# A nanobody against a proline-rich site on a zinc-finger protein

A surface made largely of proline-rich loops poses a particular chemical problem: prolines donate no hydrogen bonds, so a binder must fit against their rings and find polar partners in exposed backbone and scattered charges. The target here is a zinc-finger domain-containing protein from Alphaproteobacteria, possibly a single domain of it.

Target sequence: MVKPGPPTCEVSVEGAWVAMTADEAQARHRDALKRCPACFGRLMIQGGYTAVRRTSLSHFRVHDGCPLIPRHYKGEPRRHPAAIG

Starting nanobody: EVQLVESGGGLVQPGGSLRLSCAASRFPFSVLYMYWVRQAPGKGLEWVSEIDQFGRTKKYPDSVKGRFTISRDNAKNTLYLQMNSLRPEDTAVYYCAALVYGYGIDYDDRRDYRGQGTLVTVSS

Computed backbone of the complex, before any changes:
């Protein structure tokens, strides 16, 4: 019933952080600075420039405080050590 | 881990209204895709409403459309369900639910969470 939601991020647009999907960010704000809505660490967009790969998001630096990096997450949400904004 | 705690259930007459709340804790609320499901006695789970992480896109099945309104307040880490024009067939345990995905190579890592539920009884 409930479909998987697209990945989301916050994008720096005209001096403000604007929440949107990775697809929206790729389509309209490709070069803008992006951050994780959970930990505020800087993100990059991966894929989405070919028909084969889905748009996805990655942290520039992993840490163990972000639930959106399950391989490293220790279950205690924390702000990224290099958080932006 | 996410904790979801529902409240606001109770006994109400047909035609009445209730507002359910779901308090979320121990997790960044703004990354949760949120939804309500319900379970009537002796029945399976039925999807009732869903809302995206931004509070922008909201969806309802025909059975509740126009009567129920989902909303969220990300500053208060709370999901809501406003239920109007209640009918006896709306009697159920209502569950707050959330889902989240990982980024990057973990993009298919779906985690689902559900609260303990709150009972809504619609009866004369």
């Amino acid at each position: 019933m409930v479909k998987p939601g697209p990945p989301t991020c916050e994008v720096s647009v005209e001096g403000a952080w604007v929440a949107m999907t990775a697809d929206e960010a790729q389509a309209r704000h490709r070069d803008a600075l992006k951050r994780c809505p959970a930990c505020f660490g800087r993100l990059m967009i991966q894929g989405g420039y070919t028909a084969v790969r889905r748009t996805s998001l990655s942290h520039f630096r992993v840490h163990d405080g972000c639930p959106l990096i399950p391989r490293h997450y220790k279950g205690e949400p924390r702000r990224h050590p290099a958080a932006i904004g | 881990e996410v904790q979801l705690v529902e409240s606001g259930g109770g006994l109400v007459q047909p035609g009445g209204s209730l507002r359910l709340s779901c308090a979320a804790s121990r997790f960044p609320f703004s990354v949760l895709y949120m939804y309500w499901v319900r379970q009537a006695p002796g029945k399976g789970l039925e999807w009732v409403s869903e809302i995206d992480q931004f509070g922008r896109t909201k969806k309802y099945p025909d059975s509740v459309k126009g009567r129920f309104t989902i909303s969220r307040d990300n500053a208060k880490n709370t999901l809501y369900l406003q239920m109007n024009s209640l009918r006896p067939e709306d009697t159920a345990v209502y569950y707050c639910a959330a889902l989240v995905y990982g980024y990057g190579i973990d993009y298919d890592d779906r985690r689902d969470y559900r609260g303990q539920g709150t009972l809504v009884t619609v009866s004369s």

All structures and outcomes come from comparing computed models, and none is measured. Each round is compared with the best design so far, called the reference. Numbering runs sequentially along each chain, without an antibody scheme, and residues belong to the nanobody unless marked as the target's.

## CDR1 and CDR3 against the target's loops

Round 1 changes phenylalanine 27 to isoleucine in CDR1 and glycine 102 to glutamate in CDR3, for a large predicted loss. In the reference, Phe27 rests on target Pro67, while Gly102 grazes target Leu68 and Pro70. The variant cannot be placed reliably, so its contacts are unknown, but a carboxylate may suit those nonpolar neighbours poorly.

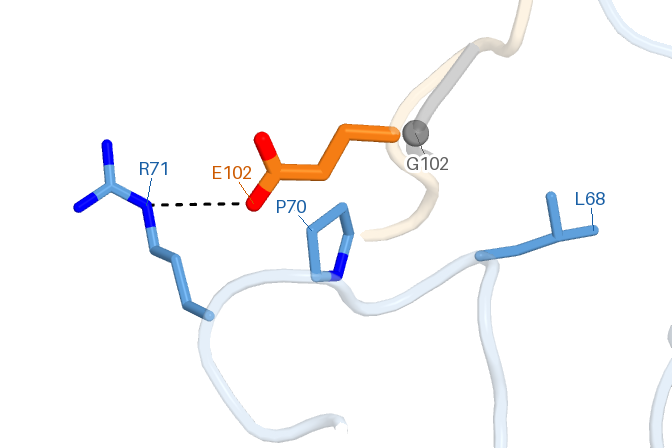
Glycine 102 to glutamate, with the old residue in gray, the new in orange, and target Leu68, Pro70 and Arg71 in blue. In every panel, a dashed line is a polar contact in that particular model; a bond that most other predictions lack is treated as absent in the text.

Round 2 changes arginine 26 to leucine in CDR1 and tyrosine 101 to proline in CDR3. Predicted affinity falls sharply. Arg26 only brushes target Pro77, whereas Tyr101 lies against target Pro4. No dependable complex emerges, perhaps because proline removes the aromatic ring and constrains the loop.

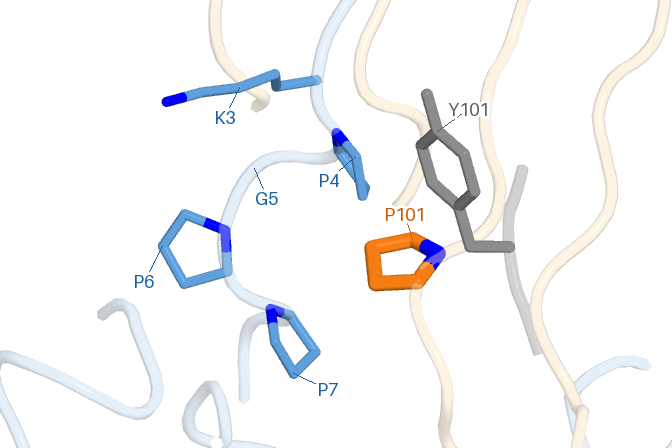
Tyrosine 101 to proline, beside target Lys3 through Pro7.

Round 3, with valine 31 to threonine in CDR1 and arginine 111 to glutamine in CDR3, comes out far behind in the prediction. Val31 sits among target Pro37, Ala38 and Leu68, and Arg111 hydrogen-bonds to the backbone of target Pro67. The new arrangement is uncertain. Threonine may be too polar for that patch, or glutamine too short for that bond.

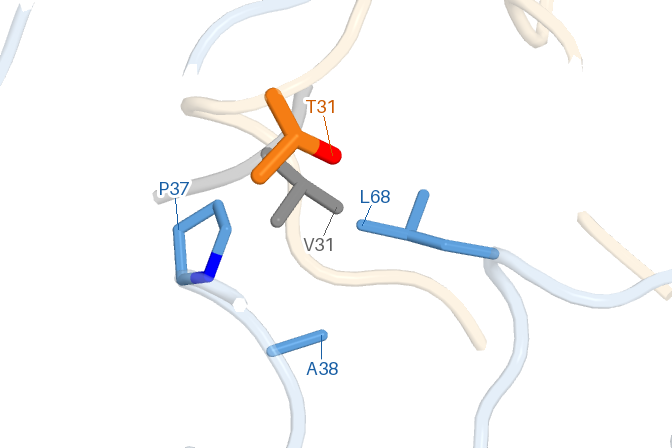
Valine 31 to threonine, with target Pro37, Ala38 and Leu68.

Round 4 pairs glutamine 53 to leucine in CDR2 with tyrosine 101 to tryptophan, and is expected to hurt badly. Gln53 makes glancing contact with target Pro6 and Thr8. Tryptophan might be too bulky for Tyr101's place on target Pro4, though there is no trustworthy model to confirm it.

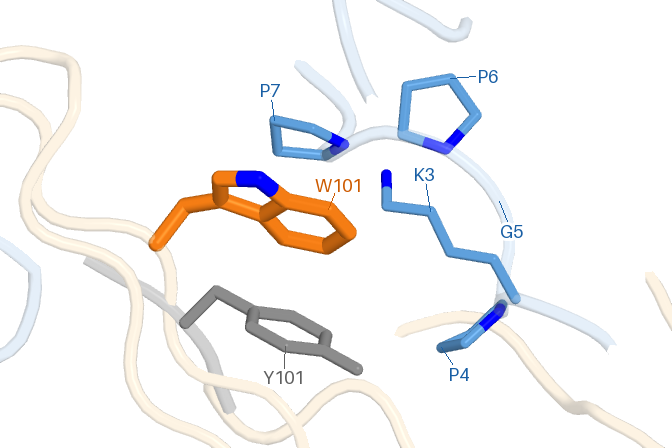
Tyrosine 101 to tryptophan, alongside target Lys3 through Pro7.

In round 5, glycine 102 to arginine and arginine 111 to histidine are predicted to weaken binding greatly. The binding mode is unresolved. As in round 1, a long charged side chain replaces glycine near target Leu68 and Pro70, and histidine may also fall short of the target Pro67 backbone.

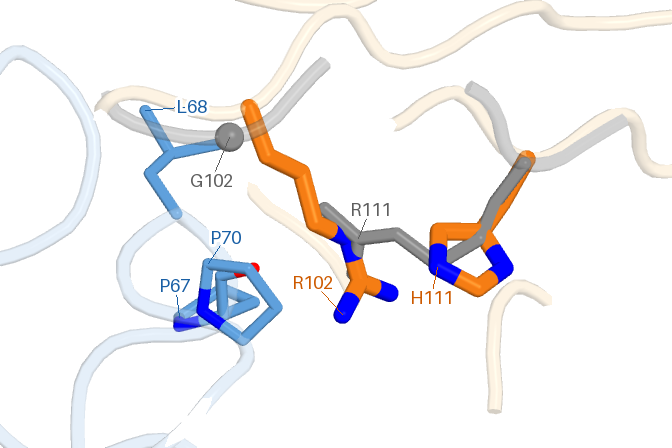
Glycine 102 to arginine and arginine 111 to histidine, near target Pro67, Leu68 and Pro70.

Round 6 makes both changes in CDR1, valine 31 to leucine and tyrosine 35 to lysine. The predicted loss is large, with no settled placement. Leucine could crowd Val31's niche at target Pro37, Ala38 and Leu68, while lysine puts a charge where Tyr35 covers target Val2.

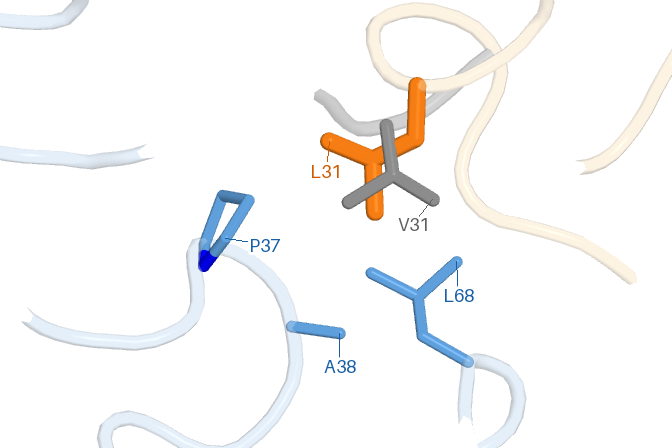
Valine 31 to leucine, with target Pro37, Ala38 and Leu68.

Round 7 changes tyrosine 101 to aspartate and arginine 111 to asparagine, and predicted affinity falls steeply. These short polar residues probably preserve neither the ring contact with target Pro4 nor the bond to target Pro67, but the model is too uncertain to show it.

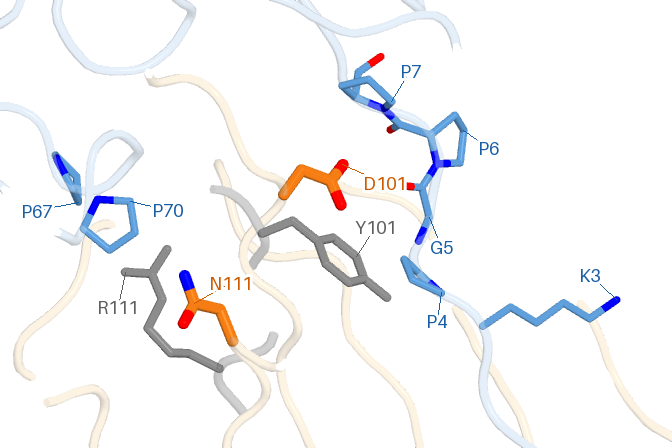
Tyrosine 101 to aspartate and arginine 111 to asparagine, with target Lys3 through Pro7, Pro67 and Pro70.

## The target's strands and N-terminal segment

Round 8 combines phenylalanine 54 to tyrosine in CDR2 with aspartate 109 to glycine in CDR3, and comes out behind in the prediction. Phe54 lies across target Thr8, Ala19, Met20 and Thr21, and Asp109 touches target Pro70. The variant has no reliable placement. Burying a hydroxyl or loosening CDR3 could each carry a cost.

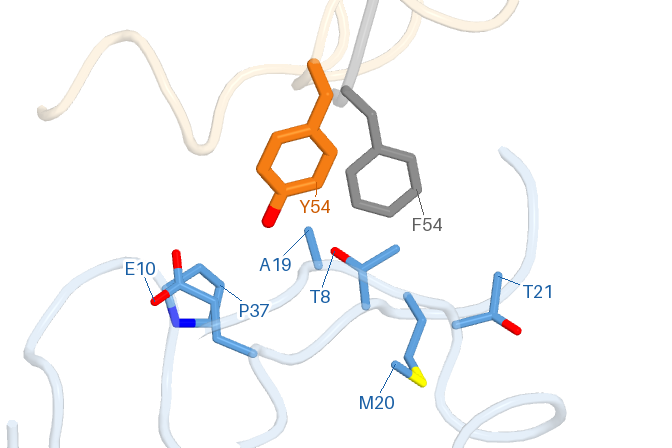
Phenylalanine 54 to tyrosine, with target residues including Thr8, Ala19, Met20 and Thr21.

Round 9 combines phenylalanine 54 to leucine with tyrosine 101 to phenylalanine. Predicted affinity rises sharply, and both changes enter the reference. Leu54 keeps target Thr8, Ala19 and Met20 while giving up target Thr21. Phe101 stays on target Pro4 and extends along target Gly5, Pro6 and Pro7. A ring without its hydroxyl plausibly suits this nonpolar stretch, and leucine may fit the strands more easily, but their contributions cannot be separated.

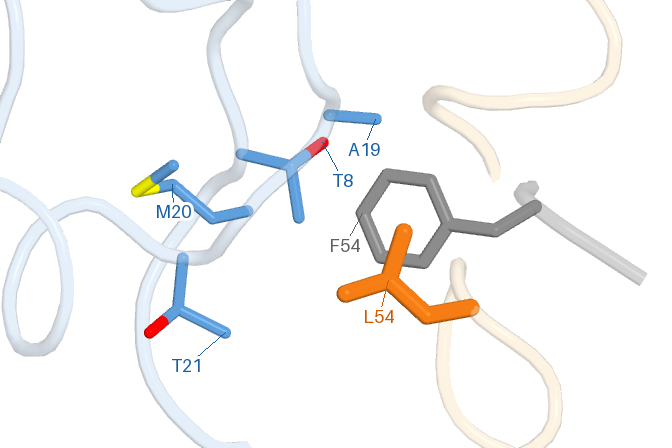
Phenylalanine 54 to leucine, against target Thr8, Ala19, Met20 and Thr21.

Round 10 changes tyrosine 33 to valine in CDR1 and arginine 111 to proline, giving a large predicted loss. Tyr33 spans target Val2 and Pro4, a reach valine probably lacks. Proline cannot donate Arg111's hydrogen bond to target Pro67. No credible complex is available to distinguish these explanations.

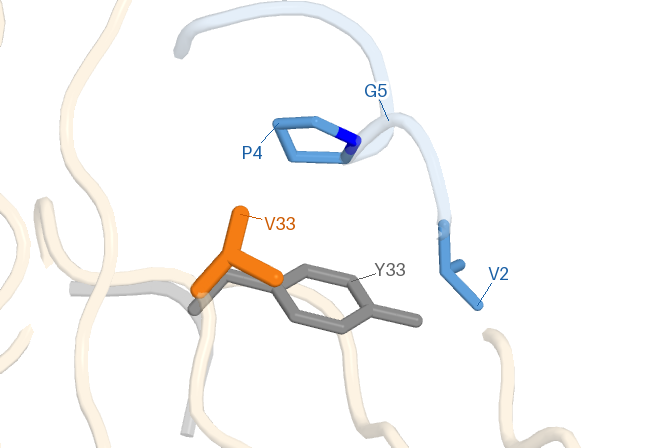
Tyrosine 33 to valine, near target Val2, Pro4 and Gly5.

Round 11 changes leucine 54 to phenylalanine and arginine 56 to lysine, both in CDR2, and is predicted to weaken binding severely. The new contacts are unknown. Lysine keeps the charge of Arg56 but may not reproduce its salt bridge to Glu24 on the target's helix, and the restored ring may fit the strands less well than Leu54.

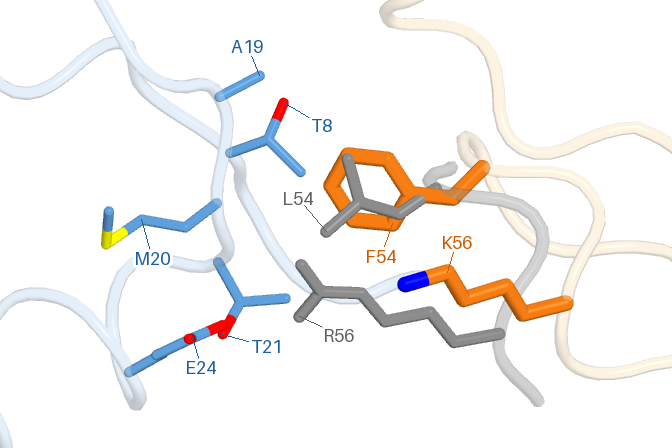
Leucine 54 to phenylalanine and arginine 56 to lysine, with target Thr8, Ala19 through Thr21, and Glu24.

In round 12, leucine 54 to phenylalanine accompanies aspartate 106 to serine in CDR3. The pair comes out far behind in the prediction, with its position on the target in doubt. Serine cannot form Asp106's salt bridge to target Arg71. The change shared with round 11 suggests a preference for Leu54, although neither round isolates it.

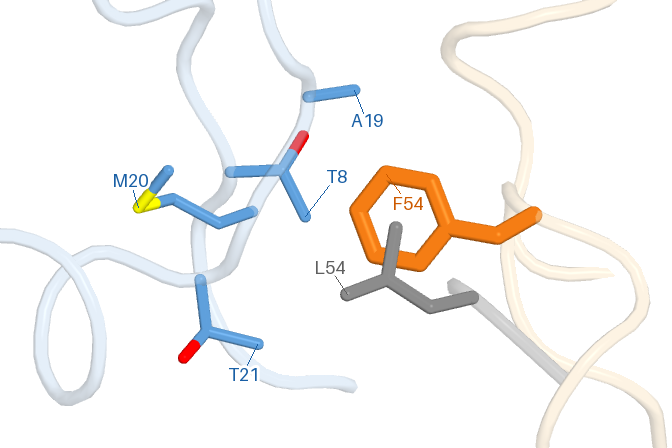
Leucine 54 to phenylalanine, beside target Thr8, Ala19, Met20 and Thr21.

## Around target Pro67, Arg71 and Val2

Round 13 changes phenylalanine 27 to tyrosine and aspartate 106 to isoleucine. Together they are expected to hurt greatly. Tyr27 retains target Pro67 and adds target Leu68, while Ile106 leaves target Arg71 and finds no lasting partner. The cost might come from a hydroxyl near nonpolar residues or from a branched, hydrophobic side chain left unpaired in the loop.

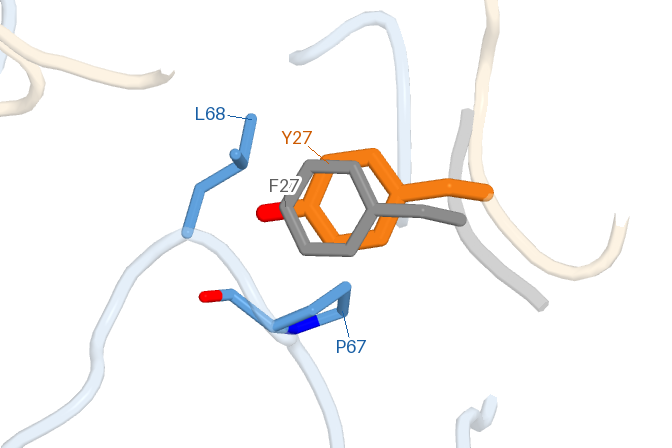
Phenylalanine 27 to tyrosine, with target Pro67 and Leu68.

Round 14 changes glutamate 50 to aspartate in CDR2 and aspartate 106 to glycine. The result is a predicted gain, and both are carried forward. Asp50 touches target Val2 as Glu50 does, and Gly106 makes no consistent target contact. The salt bridge to target Arg71 thus appears dispensable, and its removal alone is unlikely to explain rounds 12 and 13. The contacts do not account for the gain, though glycine may let CDR3 relax.

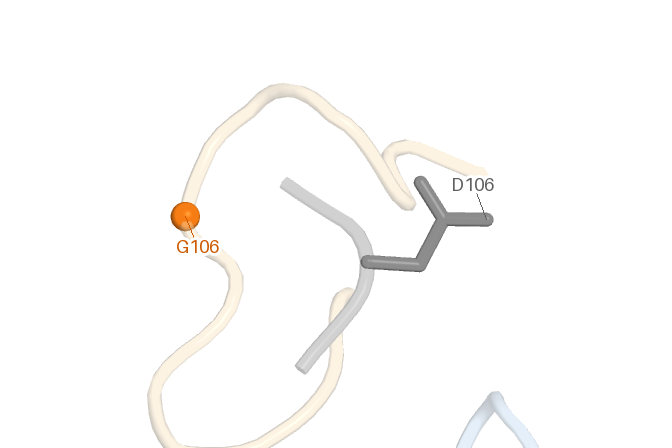
Aspartate 106 to glycine, with the old binder laid onto the new pose and no target residue near enough to draw.

## The CDR1 rim and the CDR3 centre

Round 15, with serine 30 to arginine in CDR1 and phenylalanine 101 to proline, brings a large predicted loss. Arg30 hydrogen-bonds to the backbone of target Pro37, which Ser30 only skims. Pro101 loses target Pro4, the contact that Phe101 retains in the current reference. Elsewhere, Pro28 leaves target Pro77, and Tyr103 loses both target Leu43 and its backbone bond to target Leu68. Proline therefore seems to disturb the loop beyond its own position.

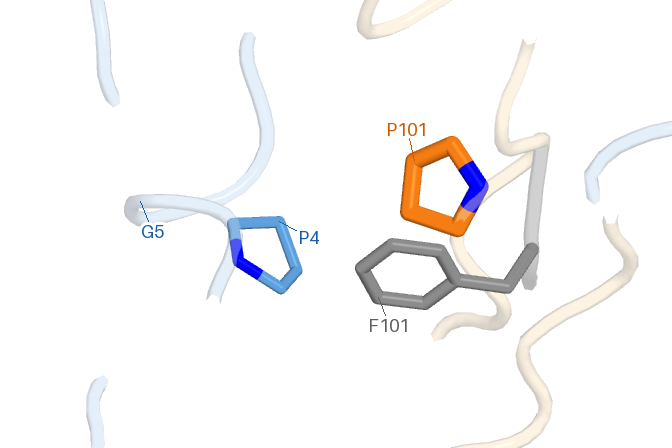
Phenylalanine 101 to proline, near target Pro4 and Gly5.

Round 16 changes proline 28 to tryptophan in CDR1 and tyrosine 107 to tryptophan in CDR3. Predicted affinity falls a long way. Trp28 keeps Pro28's partners, target Ala38, Pro67 and Pro77. Position 107 shifts from target Pro4 to target Arg54, and Phe101 gains target Pro7. The contacts offer no clear explanation, although the larger rings may strain the fit.

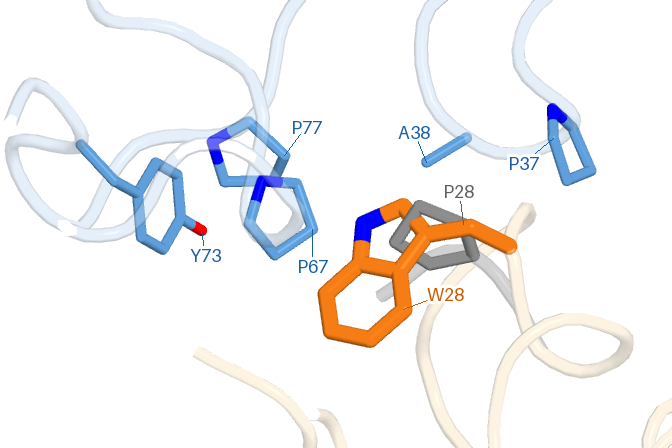
Proline 28 to tryptophan, among target Pro37, Ala38, Pro67, Tyr73 and Pro77.

In round 17, phenylalanine 27 to tryptophan and, in CDR3, arginine 110 to methionine are predicted to weaken binding greatly. In the reference, Phe27 meets target Pro67 and Pro77, and Arg110 hydrogen-bonds to the backbone of target Val2. Methionine's side chain cannot donate that bond, and tryptophan may crowd the prolines, but the variant's geometry is uncertain.

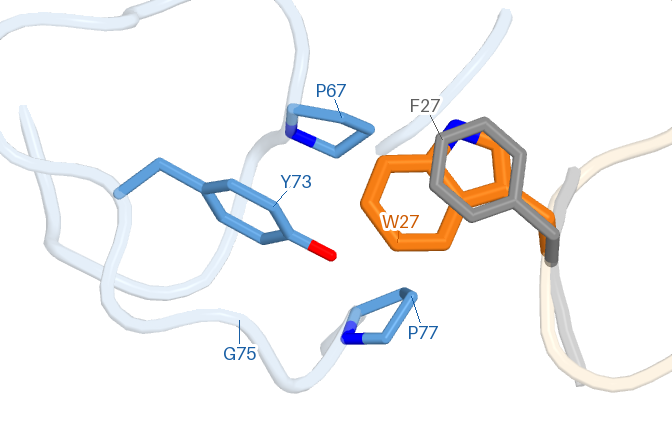
Phenylalanine 27 to tryptophan, with the variant laid onto the earlier design's pose near target Pro67, Tyr73, Gly75 and Pro77.

Round 18 changes tyrosine 33 to phenylalanine and tyrosine 103 to arginine, and comes out far behind in the prediction. At the centre of CDR3, Tyr103 nestles among target Pro7, Leu43, Leu57, His59 and Leu68, and hydrogen-bonds to the backbone of target Thr8 and Leu68. No convincing complex results. A charge in that largely nonpolar pocket seems a likelier cause than removing Tyr33's hydroxyl near target Val2 and Pro4.

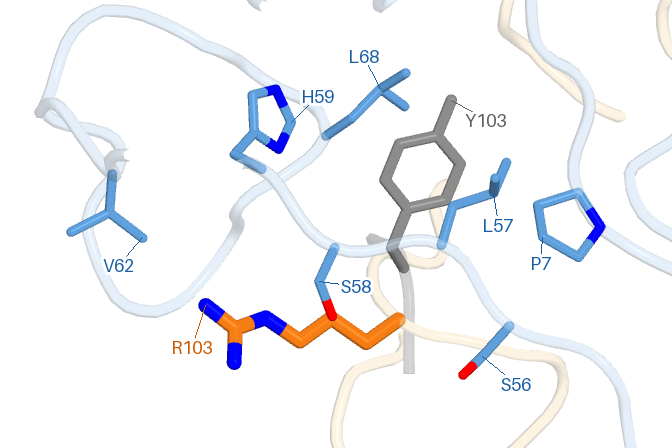
Tyrosine 103 to arginine, with target residues including Pro7, Leu57, His59 and Leu68.

Round 19 changes serine 30 to arginine and aspartate 50 to glutamate. Predicted affinity is essentially unchanged, and the reference stands. Arg30 makes fuller contact with target Pro37, while Glu50 draws back from target Val2. The effects may be small or may cancel. The apparent tolerance of Arg30 points to Pro101 as the main problem in round 15.

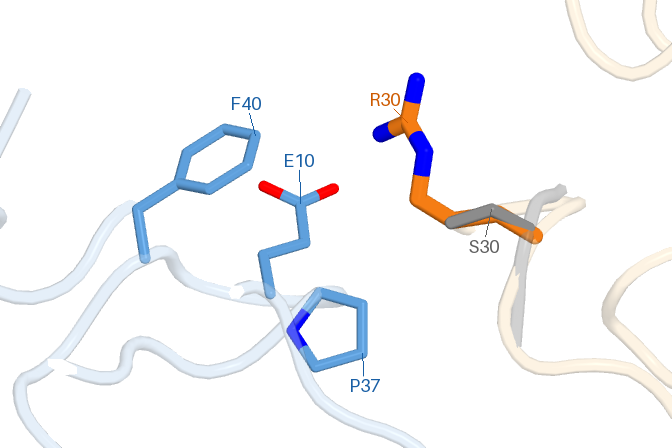
Serine 30 to arginine, near target Glu10, Pro37 and Phe40.

## The whole interface

The best design is that of round 14, which comes out far ahead of the start in the prediction and has a confidently modelled interface. It carries glutamate 50 to aspartate, phenylalanine 54 to leucine, tyrosine 101 to phenylalanine and aspartate 106 to glycine.

Final nanobody: EVQLVESGGGLVQPGGSLRLSCAASRFPFSVLYMYWVRQAPGKGLEWVSDIDQLGRTKKYPDSVKGRFTISRDNAKNTLYLQMNSLRPEDTAVYYCAALVFGYGIGYDDRRDYRGQGTLVTVSS

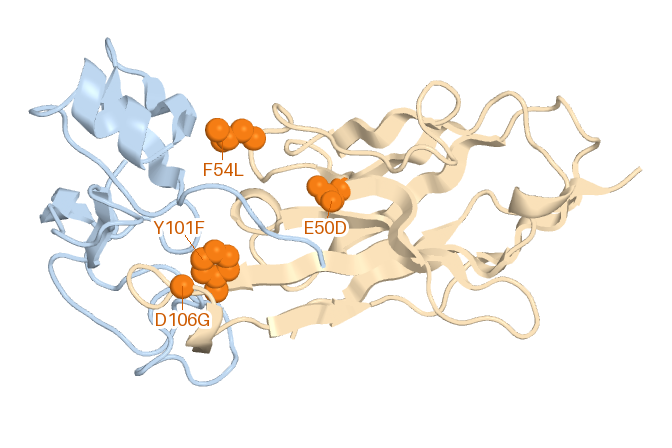
The final complex, with the target pale blue, the binder pale orange and the side chains that differ from the start as orange spheres.

The predictions favor closely fitted nonpolar side chains, supported by hydrogen bonds to the target's backbone. Tyr103 fills the central pocket. Phe101, Tyr33, Tyr35, Leu99 and Tyr107 gather around target Val2 and Pro4, while Phe27, Pro28 and Val31 cover the loops bearing target Pro37, Pro67 and Pro77. On the target's strands, Leu54 appears preferable to an aromatic ring.

Among polar contacts, the favored design keeps long arginines: Arg110 and Arg111 for the target's backbone, and Arg56 for target Glu24. Position 106 can be glycine, with no salt bridge, and positions 30 and 50 seem to allow some latitude.

The predictions argue against proline or aspartate at 101, charges at 102 or 103, replacements for Phe27, Val31 or Arg111, and tryptophan at 27, 28, 101 or 107. Because every round alters a pair of positions, each single-position preference remains an inference.